The target is a dinitrogenase iron-molybdenum cofactor biosynthesis domain-containing protein from Actinomycetota.

Target sequence: MIVCVPVLPDGTVDPRWGRADRLAVADVEDGRVRSWEEHQVDWSVRHDEGSAARHHARVARFLLDHHVHDVVAHHVGEGMVRQLGIMKVVLHLGAEGDARAAVVRALASDTAPPGRPALLEGPADSDSTGVGPATPPTA

Starting minibinder sequence: MKLYRATKEQVKEILKKYGLDIIYEDENMIIVDPDKSDEDFNELEVYNPETDSKFLVIAPLKEEDLEALQ

Predicted complex (target, then binder):
């Protein structure tokens, strides 16, 4: 499974997706990270180089180029959630702490208890509602 | 915002006319290469009367480009 997670220099999950500067692309199989490649993308700067729509296309290009199936992040803005959903990218929200551990944990929740998905804790539904913008309206 | 009606083929003809490259397309979305244009991108929602559904276009198209199809 090819997974993308935004990372901070200390190896933890960057709480932002659309303005992250560094993305890890990992191949995760059977709960193990088989490869881990980090890419400097500088989206904190590039996000503001044009419209939000242009940045959304830039993010899509990255995901397509790296064949990303899953995104693991703390939170993601509404426009990006919509776009990722249309592209059928599986989104795991609420990730925090050590990035490698967070990726393994997110994927294990989808697969580890095949007999328990009926408990309806739904991997994405329970924490995807109302992940609001990180900031209040600018005034 | 849902004032625009066009088929997928009509939108793709406009994109081809402008020399724009599609990097992603499915039944619900078209995304143009952000590295092949210096113009600002818009996110336009388009109603396709042939499929009775909407699709999203992320491209350097202006509302006037779609208005010409109305």
């Amino acid at each position: 499974m090819i997974v993308c997670v935004p990372v901070l220099p200390d190896g933890t999950v960057d709480p932002r997706w659309g303005r992250a500067d560094r993305l890890a692309v990992a191949d995760v199989e059977d709960g193990r990270v088989r490869s881990w490649e980090e890419h400097q993308v500088d989206w904190s700067v590039r996000h503001d180089e044009g419209s939000a729509a242009r940045h959304h296309a830039r993010v899509a290009r990255f995901l397509l180029d790296h064949h990303v199936h899953d995104v693991v992040a703390h939170h993601v803005g509404e426009g990006m959630v919509r776009q990722l959903g249309i592209m059928k990218v599986v989104l795991h929200l609420g990730a925090e702490g050590d990035a490698r551990a967070a990726v393994v944990r997110a994927l294990a929740s989808d697969t580890a208890p095949p007999g328990r998905p009926a408990l309806l804790e739904g991997p994405a539904d329970s924490d995807s509602t109302g992940v609001g913008p990180a900031t209040p309206p600018t005034a | 915002m849902k004032l625009y009606r066009a088929t997928k083929e009509q939108v793709k003809e406009i994109l081809k006319k402008y020399g724009l490259d599609i990097i992603y397309e499915d039944e619900n979305m078209i995304i143009v290469d952000p590295d092949k244009s210096d113009e600002d991108f818009n996110e336009l929602e388009v109603y396709n009367p042939e499929t009775d559904s909407k699709f999203l276009v992320i491209a350097p198209l202006k509302e006037e480009d779609l208005e010409a199809l109305q």

All structures and outcomes below were computed, not measured, and real binding may differ.

The first step was Y24F, on the binder's first strand, where the tyrosine lay against target L64 and M87. The calculation showed no clear preference, and the starting design remained the incumbent. Phenylalanine kept the contact with L64 but not M87, suggesting that the hydroxyl was dispensable.

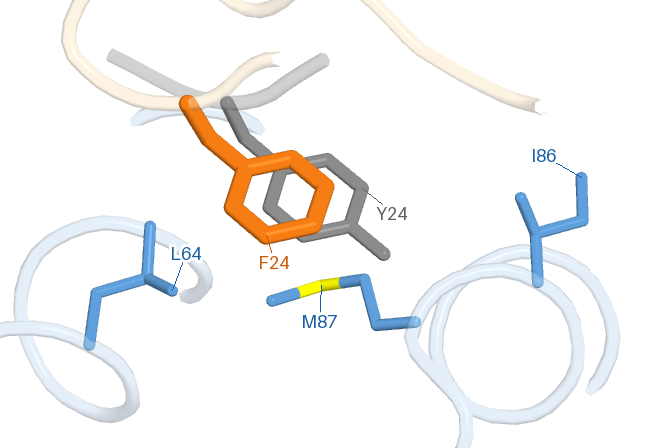
Binder change Y24F near target L64, I86 and M87, with the old side chain in gray, the new one in orange and target residues in blue. Dashes in these pictures mark polar contacts in a single prediction; the text goes by what most predictions agree on, which may be fewer bonds.

D26N, on the same strand, replaced an aspartate that formed a salt bridge with target K88. The change was predicted to boost binding and was carried forward. Asparagine hydrogen-bonded to the backbone of target I86, and binder I31 gained contact with target A60. An amide can donate a hydrogen bond where a carboxylate cannot, which may have outweighed the lost charge pair.

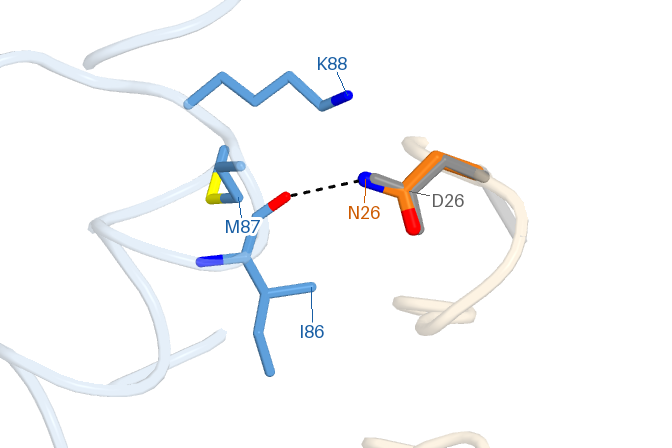
Binder change D26N with target I86, M87 and K88.

Next came P34Q+E45Y. The loop proline touched target A57 and R58 and hydrogen-bonded through its backbone to R54, while E45, on the third strand, paired with target R82. The calculation disfavored the variant, and it was dropped. Glutamine kept the proline's contacts and added a hydrogen bond to R54, but tyrosine only grazed R82 and I86. The lost salt bridge or a looser loop could have been responsible.

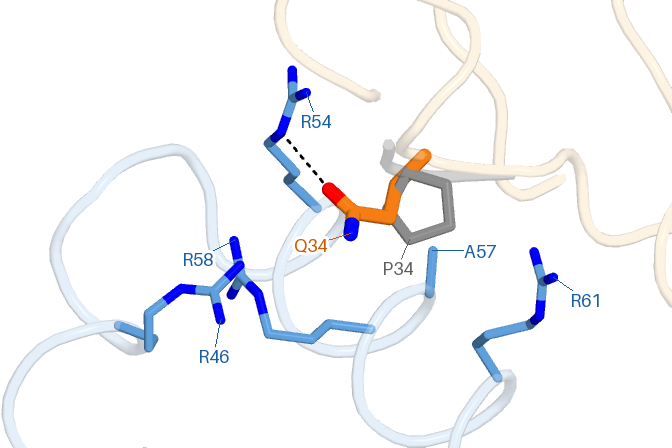
Binder change P34Q with target R46, R54, A57, R58 and R61.

D35E+D40T altered two loop aspartates. In the incumbent, D35 formed a salt bridge with target R46, and D40 lay against target S51 and hydrogen-bonded to it. This pair was superior by the score and became the incumbent. Glutamate preserved the bridge, threonine hardly reached S51, and binder E43 gained contact with target A53 and a hydrogen bond to H56. The bonds to S51 from position 40 thus appeared expendable, although neither change could be credited alone.

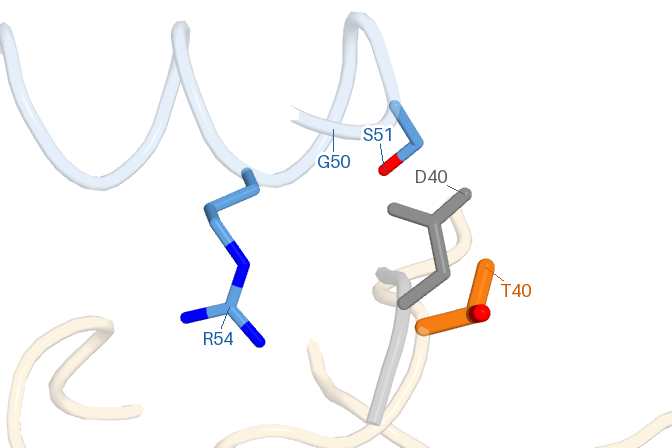
Binder change D40T with target G50, S51 and R54.

N26L+F41E replaced the asparagine bonded to target I86 and a loop phenylalanine that covered target A53, R54 and A57, with its backbone bonded to S51. Predicted binding diminished sharply, and the pair was rejected. The model could not place the binder reliably. Leucine lacks a side-chain hydrogen-bond donor, and glutamate would bring charge onto a patch of alanines, so either may have contributed.

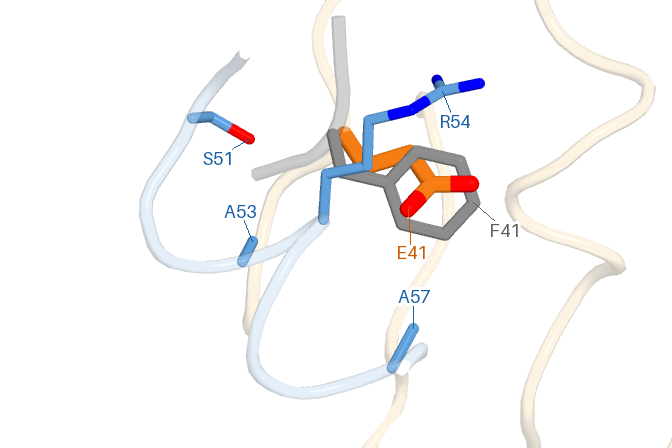
Binder change F41E with target S51, A53, R54 and A57.

In M29W+D38I, the second-strand methionine had rested on target Q83 and I86, while the loop aspartate only brushed R54. The result was far inferior by the score and was discarded. Tryptophan additionally reached target M87, and isoleucine remained marginal, but binder I23 lost target L64 and binder E43 lost target A53. The bulky ring may have disturbed the neighboring fit.

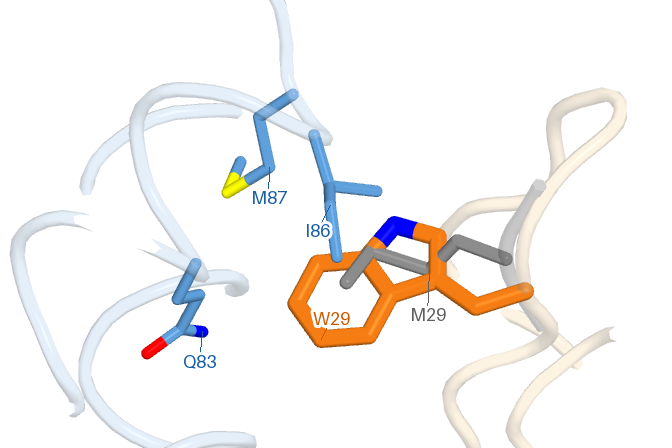
Binder change M29W with target Q83, I86 and M87.

Y24A truncated the tyrosine, which by then both contacted target L64 and M87 and hydrogen-bonded to the M87 backbone. The calculation strongly disfavored it, so the tyrosine stayed. Alanine scarcely reached L64, and binder I23, N26 and M29 lost their links to target L64, I86 and Q83, respectively. Since phenylalanine had been tolerated, the ring probably helped seat this whole edge of the binder.

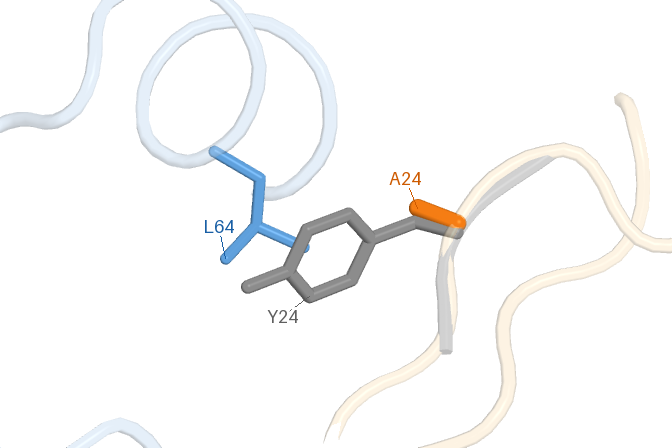
Binder change Y24A with target L64, the old binder overlaid on the new pose.

N42D+I58F changed two residues near target A53, which the third-strand asparagine skimmed and the fourth-strand isoleucine contacted directly. The pair was predicted to diminish binding greatly and was not kept. Aspartate remained peripheral, whereas phenylalanine spread across target A53, H56 and Q83. Binder E43 lost its contacts with A53 and H56, suggesting that the ring had crowded it out.

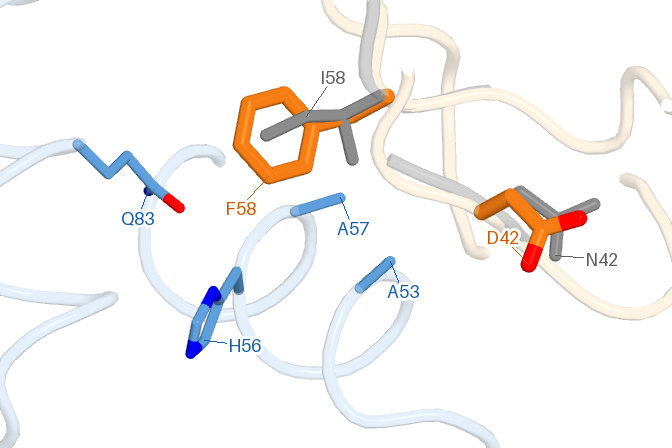
Binder changes I58F and N42D with target A53, H56, A57 and Q83.

E27W+F41Q removed a loop glutamate paired with target K88, along with the phenylalanine over target A53, R54 and A57. By the score this variant was far inferior, and the incumbent stood. No dependable binding arrangement emerged. A polar residue at position 41 had again accompanied such a result, pointing to the ring's importance, though the second change prevented a firm assignment.

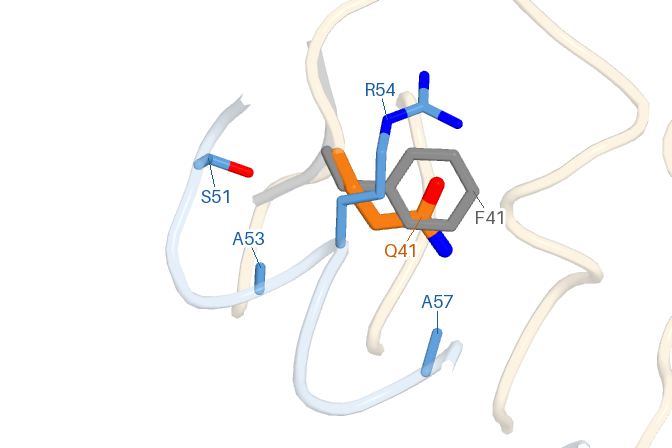
Binder change F41Q with target S51, A53, R54 and A57, the variant overlaid on the earlier design's pose.

Y24F was then repeated on the current incumbent, whose tyrosine touched target L64 and M87 and bonded to the latter's backbone. Predicted binding was essentially unchanged, and the change was not adopted. Phenylalanine retained both nonpolar contacts, so the lost hydrogen bond seemed to be worth little.

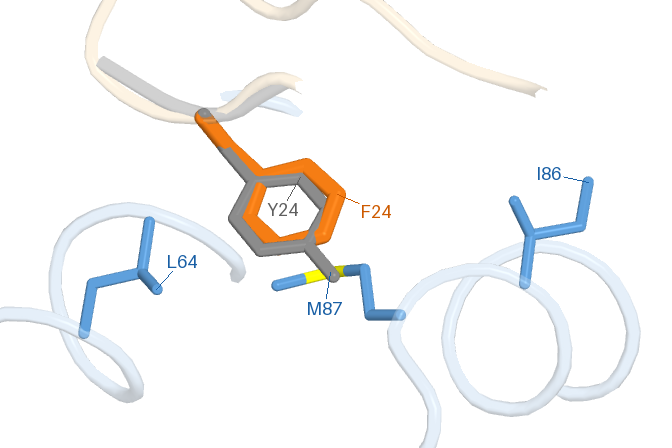
Binder change Y24F with target L64, I86 and M87.

I23Y+M29D replaced a first-strand isoleucine lying against target R61 and L64 and the methionine on target Q83 and I86. The calculation heavily disfavored the combination, which was abandoned. The binder's placement became uncertain, leaving no contacts to interpret. A charge beside I86 or excess bulk at position 23 could plausibly have disrupted the nonpolar surface.

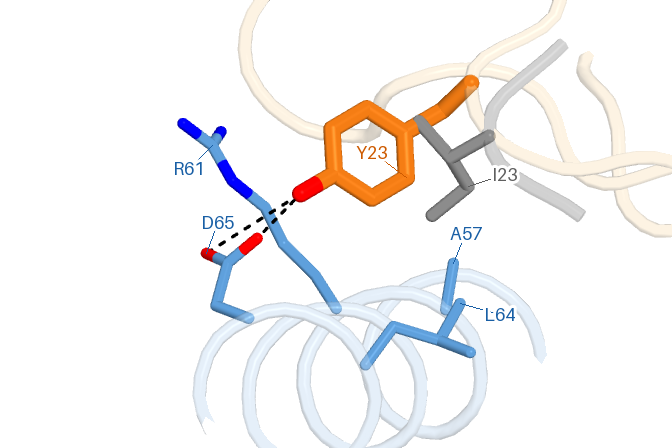
Binder change I23Y with target A57, R61, L64 and D65.

N26S+E43A shortened the asparagine bonded to target I86 and the third-strand glutamate that touched target A53 and bonded to H56. The variant was inferior by the score and was set aside. Both hydrogen bonds disappeared, as did the bond from binder Y24 to target M87 and the bridge from binder E27 to target K88. The new side chains were probably too short to reach their partners.

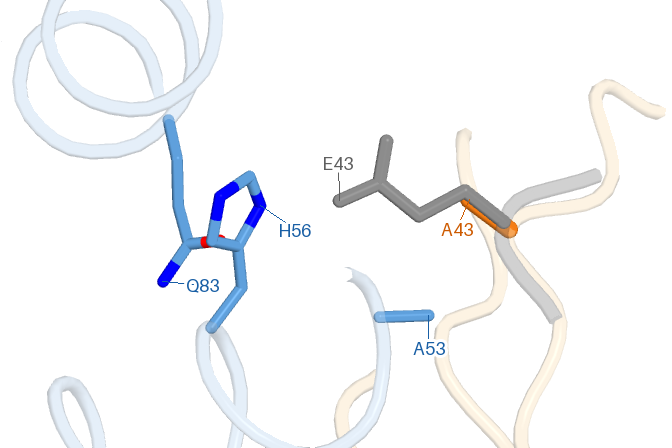
Binder change E43A with target A53, H56 and Q83.

Y24S+E27V exchanged the tyrosine on target L64 and M87 and the glutamate paired with target K88. A large drop in binding was predicted, and neither change was retained. Serine made only a glancing contact with L64, and valine found no lasting partner. The result resembled Y24A, consistent with a need for the ring.

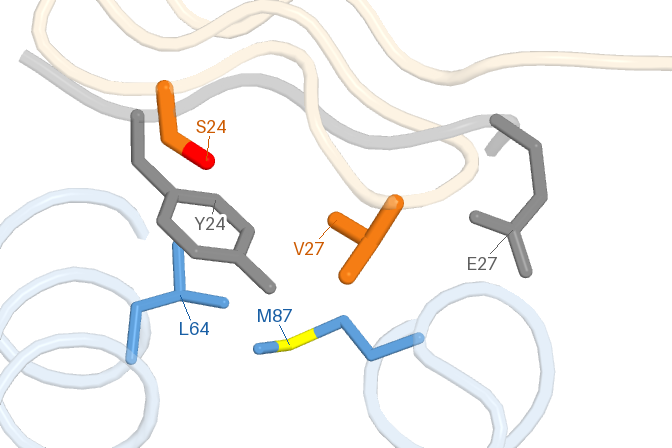
Binder changes Y24S and E27V with target L64 and M87, the old binder overlaid on the new pose.

P34E+E43R put an acid in place of the proline beside target R54, A57 and R58, and a base in place of the glutamate at target A53 and H56. The pair was strongly disfavored by the calculation and went no further. Binder E34 formed salt bridges with R54 and R58, but binder E35 lost target R46, and the new arginine sat close to target R82. Charge repulsion and loss of the proline's rigidity may have outweighed the new bridges.

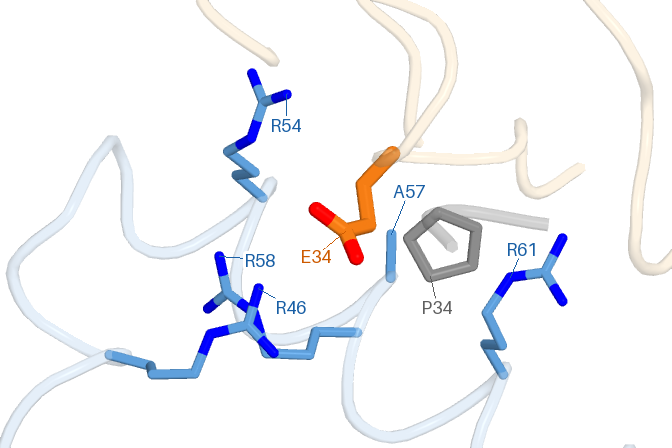
Binder change P34E with target R46, R54, A57, R58 and R61.

L44Y+E45D changed third-strand neighbors, a leucine with no persistent target contact and the glutamate paired with target R82. The calculation favored this variant, making it the incumbent. Aspartate kept the bridge, and tyrosine stayed off the target. Binder M29 gained target M87 and binder L56 gained target I86, while the binder's I23 and E27 lost target L64 and K88, respectively. The shorter acid may have drawn the sheet closer to I86 and M87, but an indirect effect of the tyrosine was also possible.

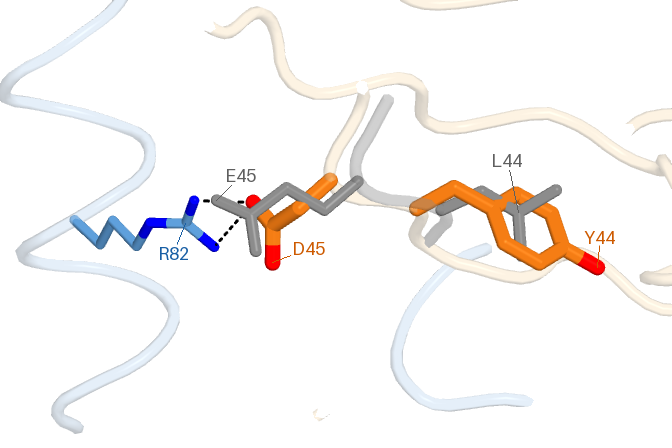
Binder changes E45D and L44Y with target R82.

Y24F+N42H altered the tyrosine on target L64 and M87 and the asparagine at the fringe of target A53. The score was about level, and the incumbent was kept. Phenylalanine again held both nonpolar contacts, and histidine remained at the fringe, apparently leaving the interface much as it was.

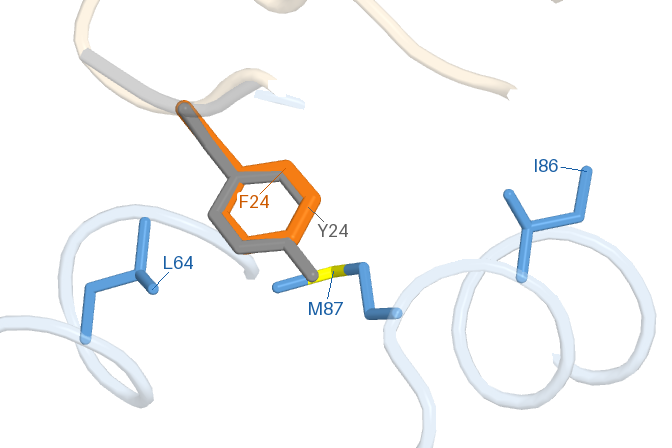
Binder change Y24F with target L64, I86 and M87.

P34A replaced only the proline, which touched target A57 and R58 and bonded through its backbone to R54. It was predicted to diminish binding and was rejected. Alanine kept the backbone bond but lost the other contacts. Because glutamine and glutamate had kept those contacts in variants that also fared worse, proline probably supplied loop rigidity as well as fit.

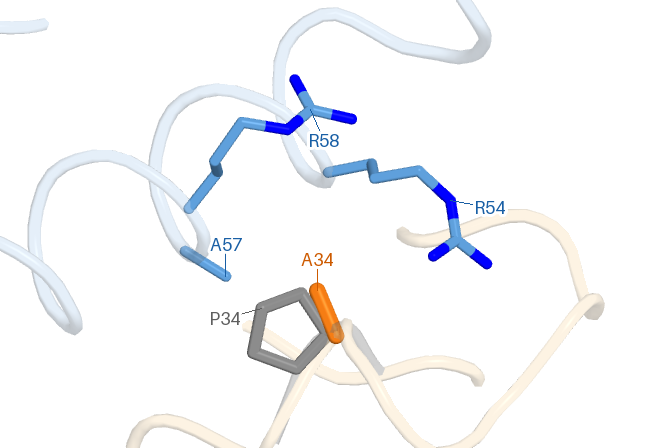
Binder change P34A with target R54, A57 and R58.

Y24F+S53I combined a change to the tyrosine on target L64 and M87 with one to a fourth-strand serine that had no regular target partner. The calculation rated it roughly equal to the incumbent, which remained in place. Phenylalanine touched both residues and isoleucine stayed clear of the target. Binder M29 lost its contact with M87, seemingly at little cost.

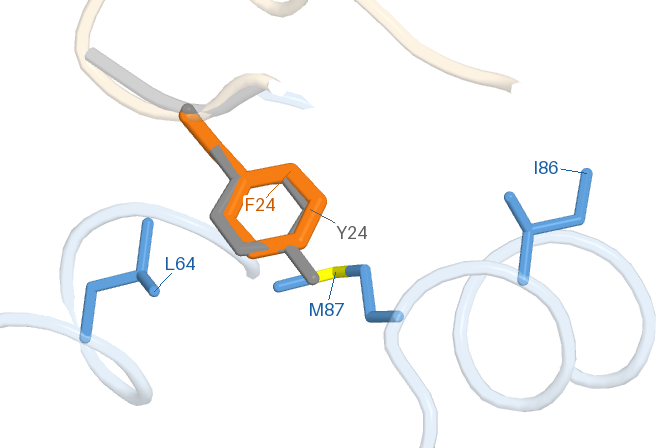
Binder change Y24F with target L64, I86 and M87.

Y24L+F41L substituted leucine for the ring on target L64 and M87 and for the ring over target A53, R54 and A57. The variant proved far inferior by the score and was discarded. Binder L24 contacted R61 and L64 but not M87, binder L41 held only R54, and binder N26 lost its bond to target I86. Nonpolar character alone appeared insufficient at one or both sites.

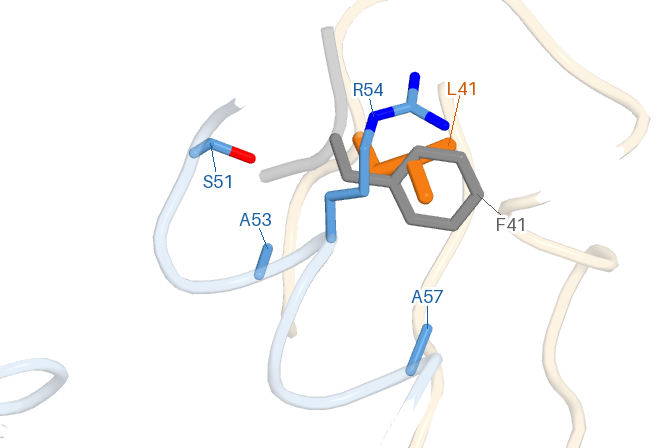
Binder change F41L with target S51, A53, R54 and A57.

The best design carried D26N+D35E+D40T+L44Y+E45D. It was far superior to the start by the score, and its interface was predicted with confidence.

Final sequence: MKLYRATKEQVKEILKKYGLDIIYENENMIIVDPEKSDETFNEYDVYNPETDSKFLVIAPLKEEDLEALQ

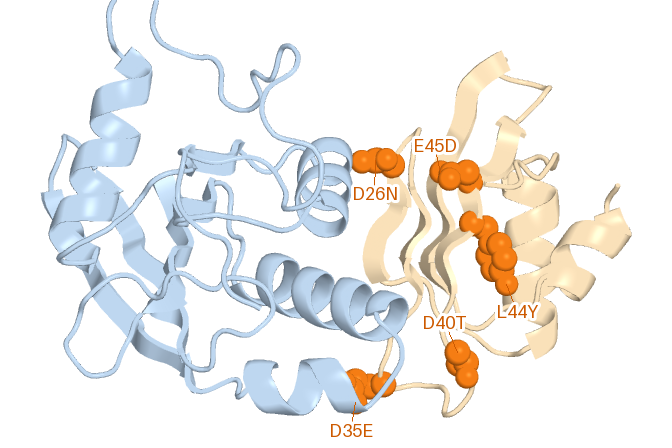
The final complex, with the target in pale blue, the binder in pale orange and side chains differing from the start as orange spheres.

Overall, the predictions favored an aromatic ring at binder position 24, either tyrosine or phenylalanine, against target L64 and M87. They also favored phenylalanine at 41 over target A53, R54 and A57, proline at 34 against target A57 and R58, and asparagine at 26 bonded to the target I86 backbone. Moderately sized nonpolar residues at binder positions 23, 29, 31 and 58 completed the surface, and acids at 33, 35, 43 and 45 met target R61, R46, H56 and R82, respectively.

The calculation argued against small residues at 24 and against replacing P34. On the weaker evidence of paired changes, it also disfavored polar residues at 41, aspartate at 29, large rings at 23, 29 or 58, and positive charge near target R82. Extra contacts or salt bridges did not by themselves improve predicted binding.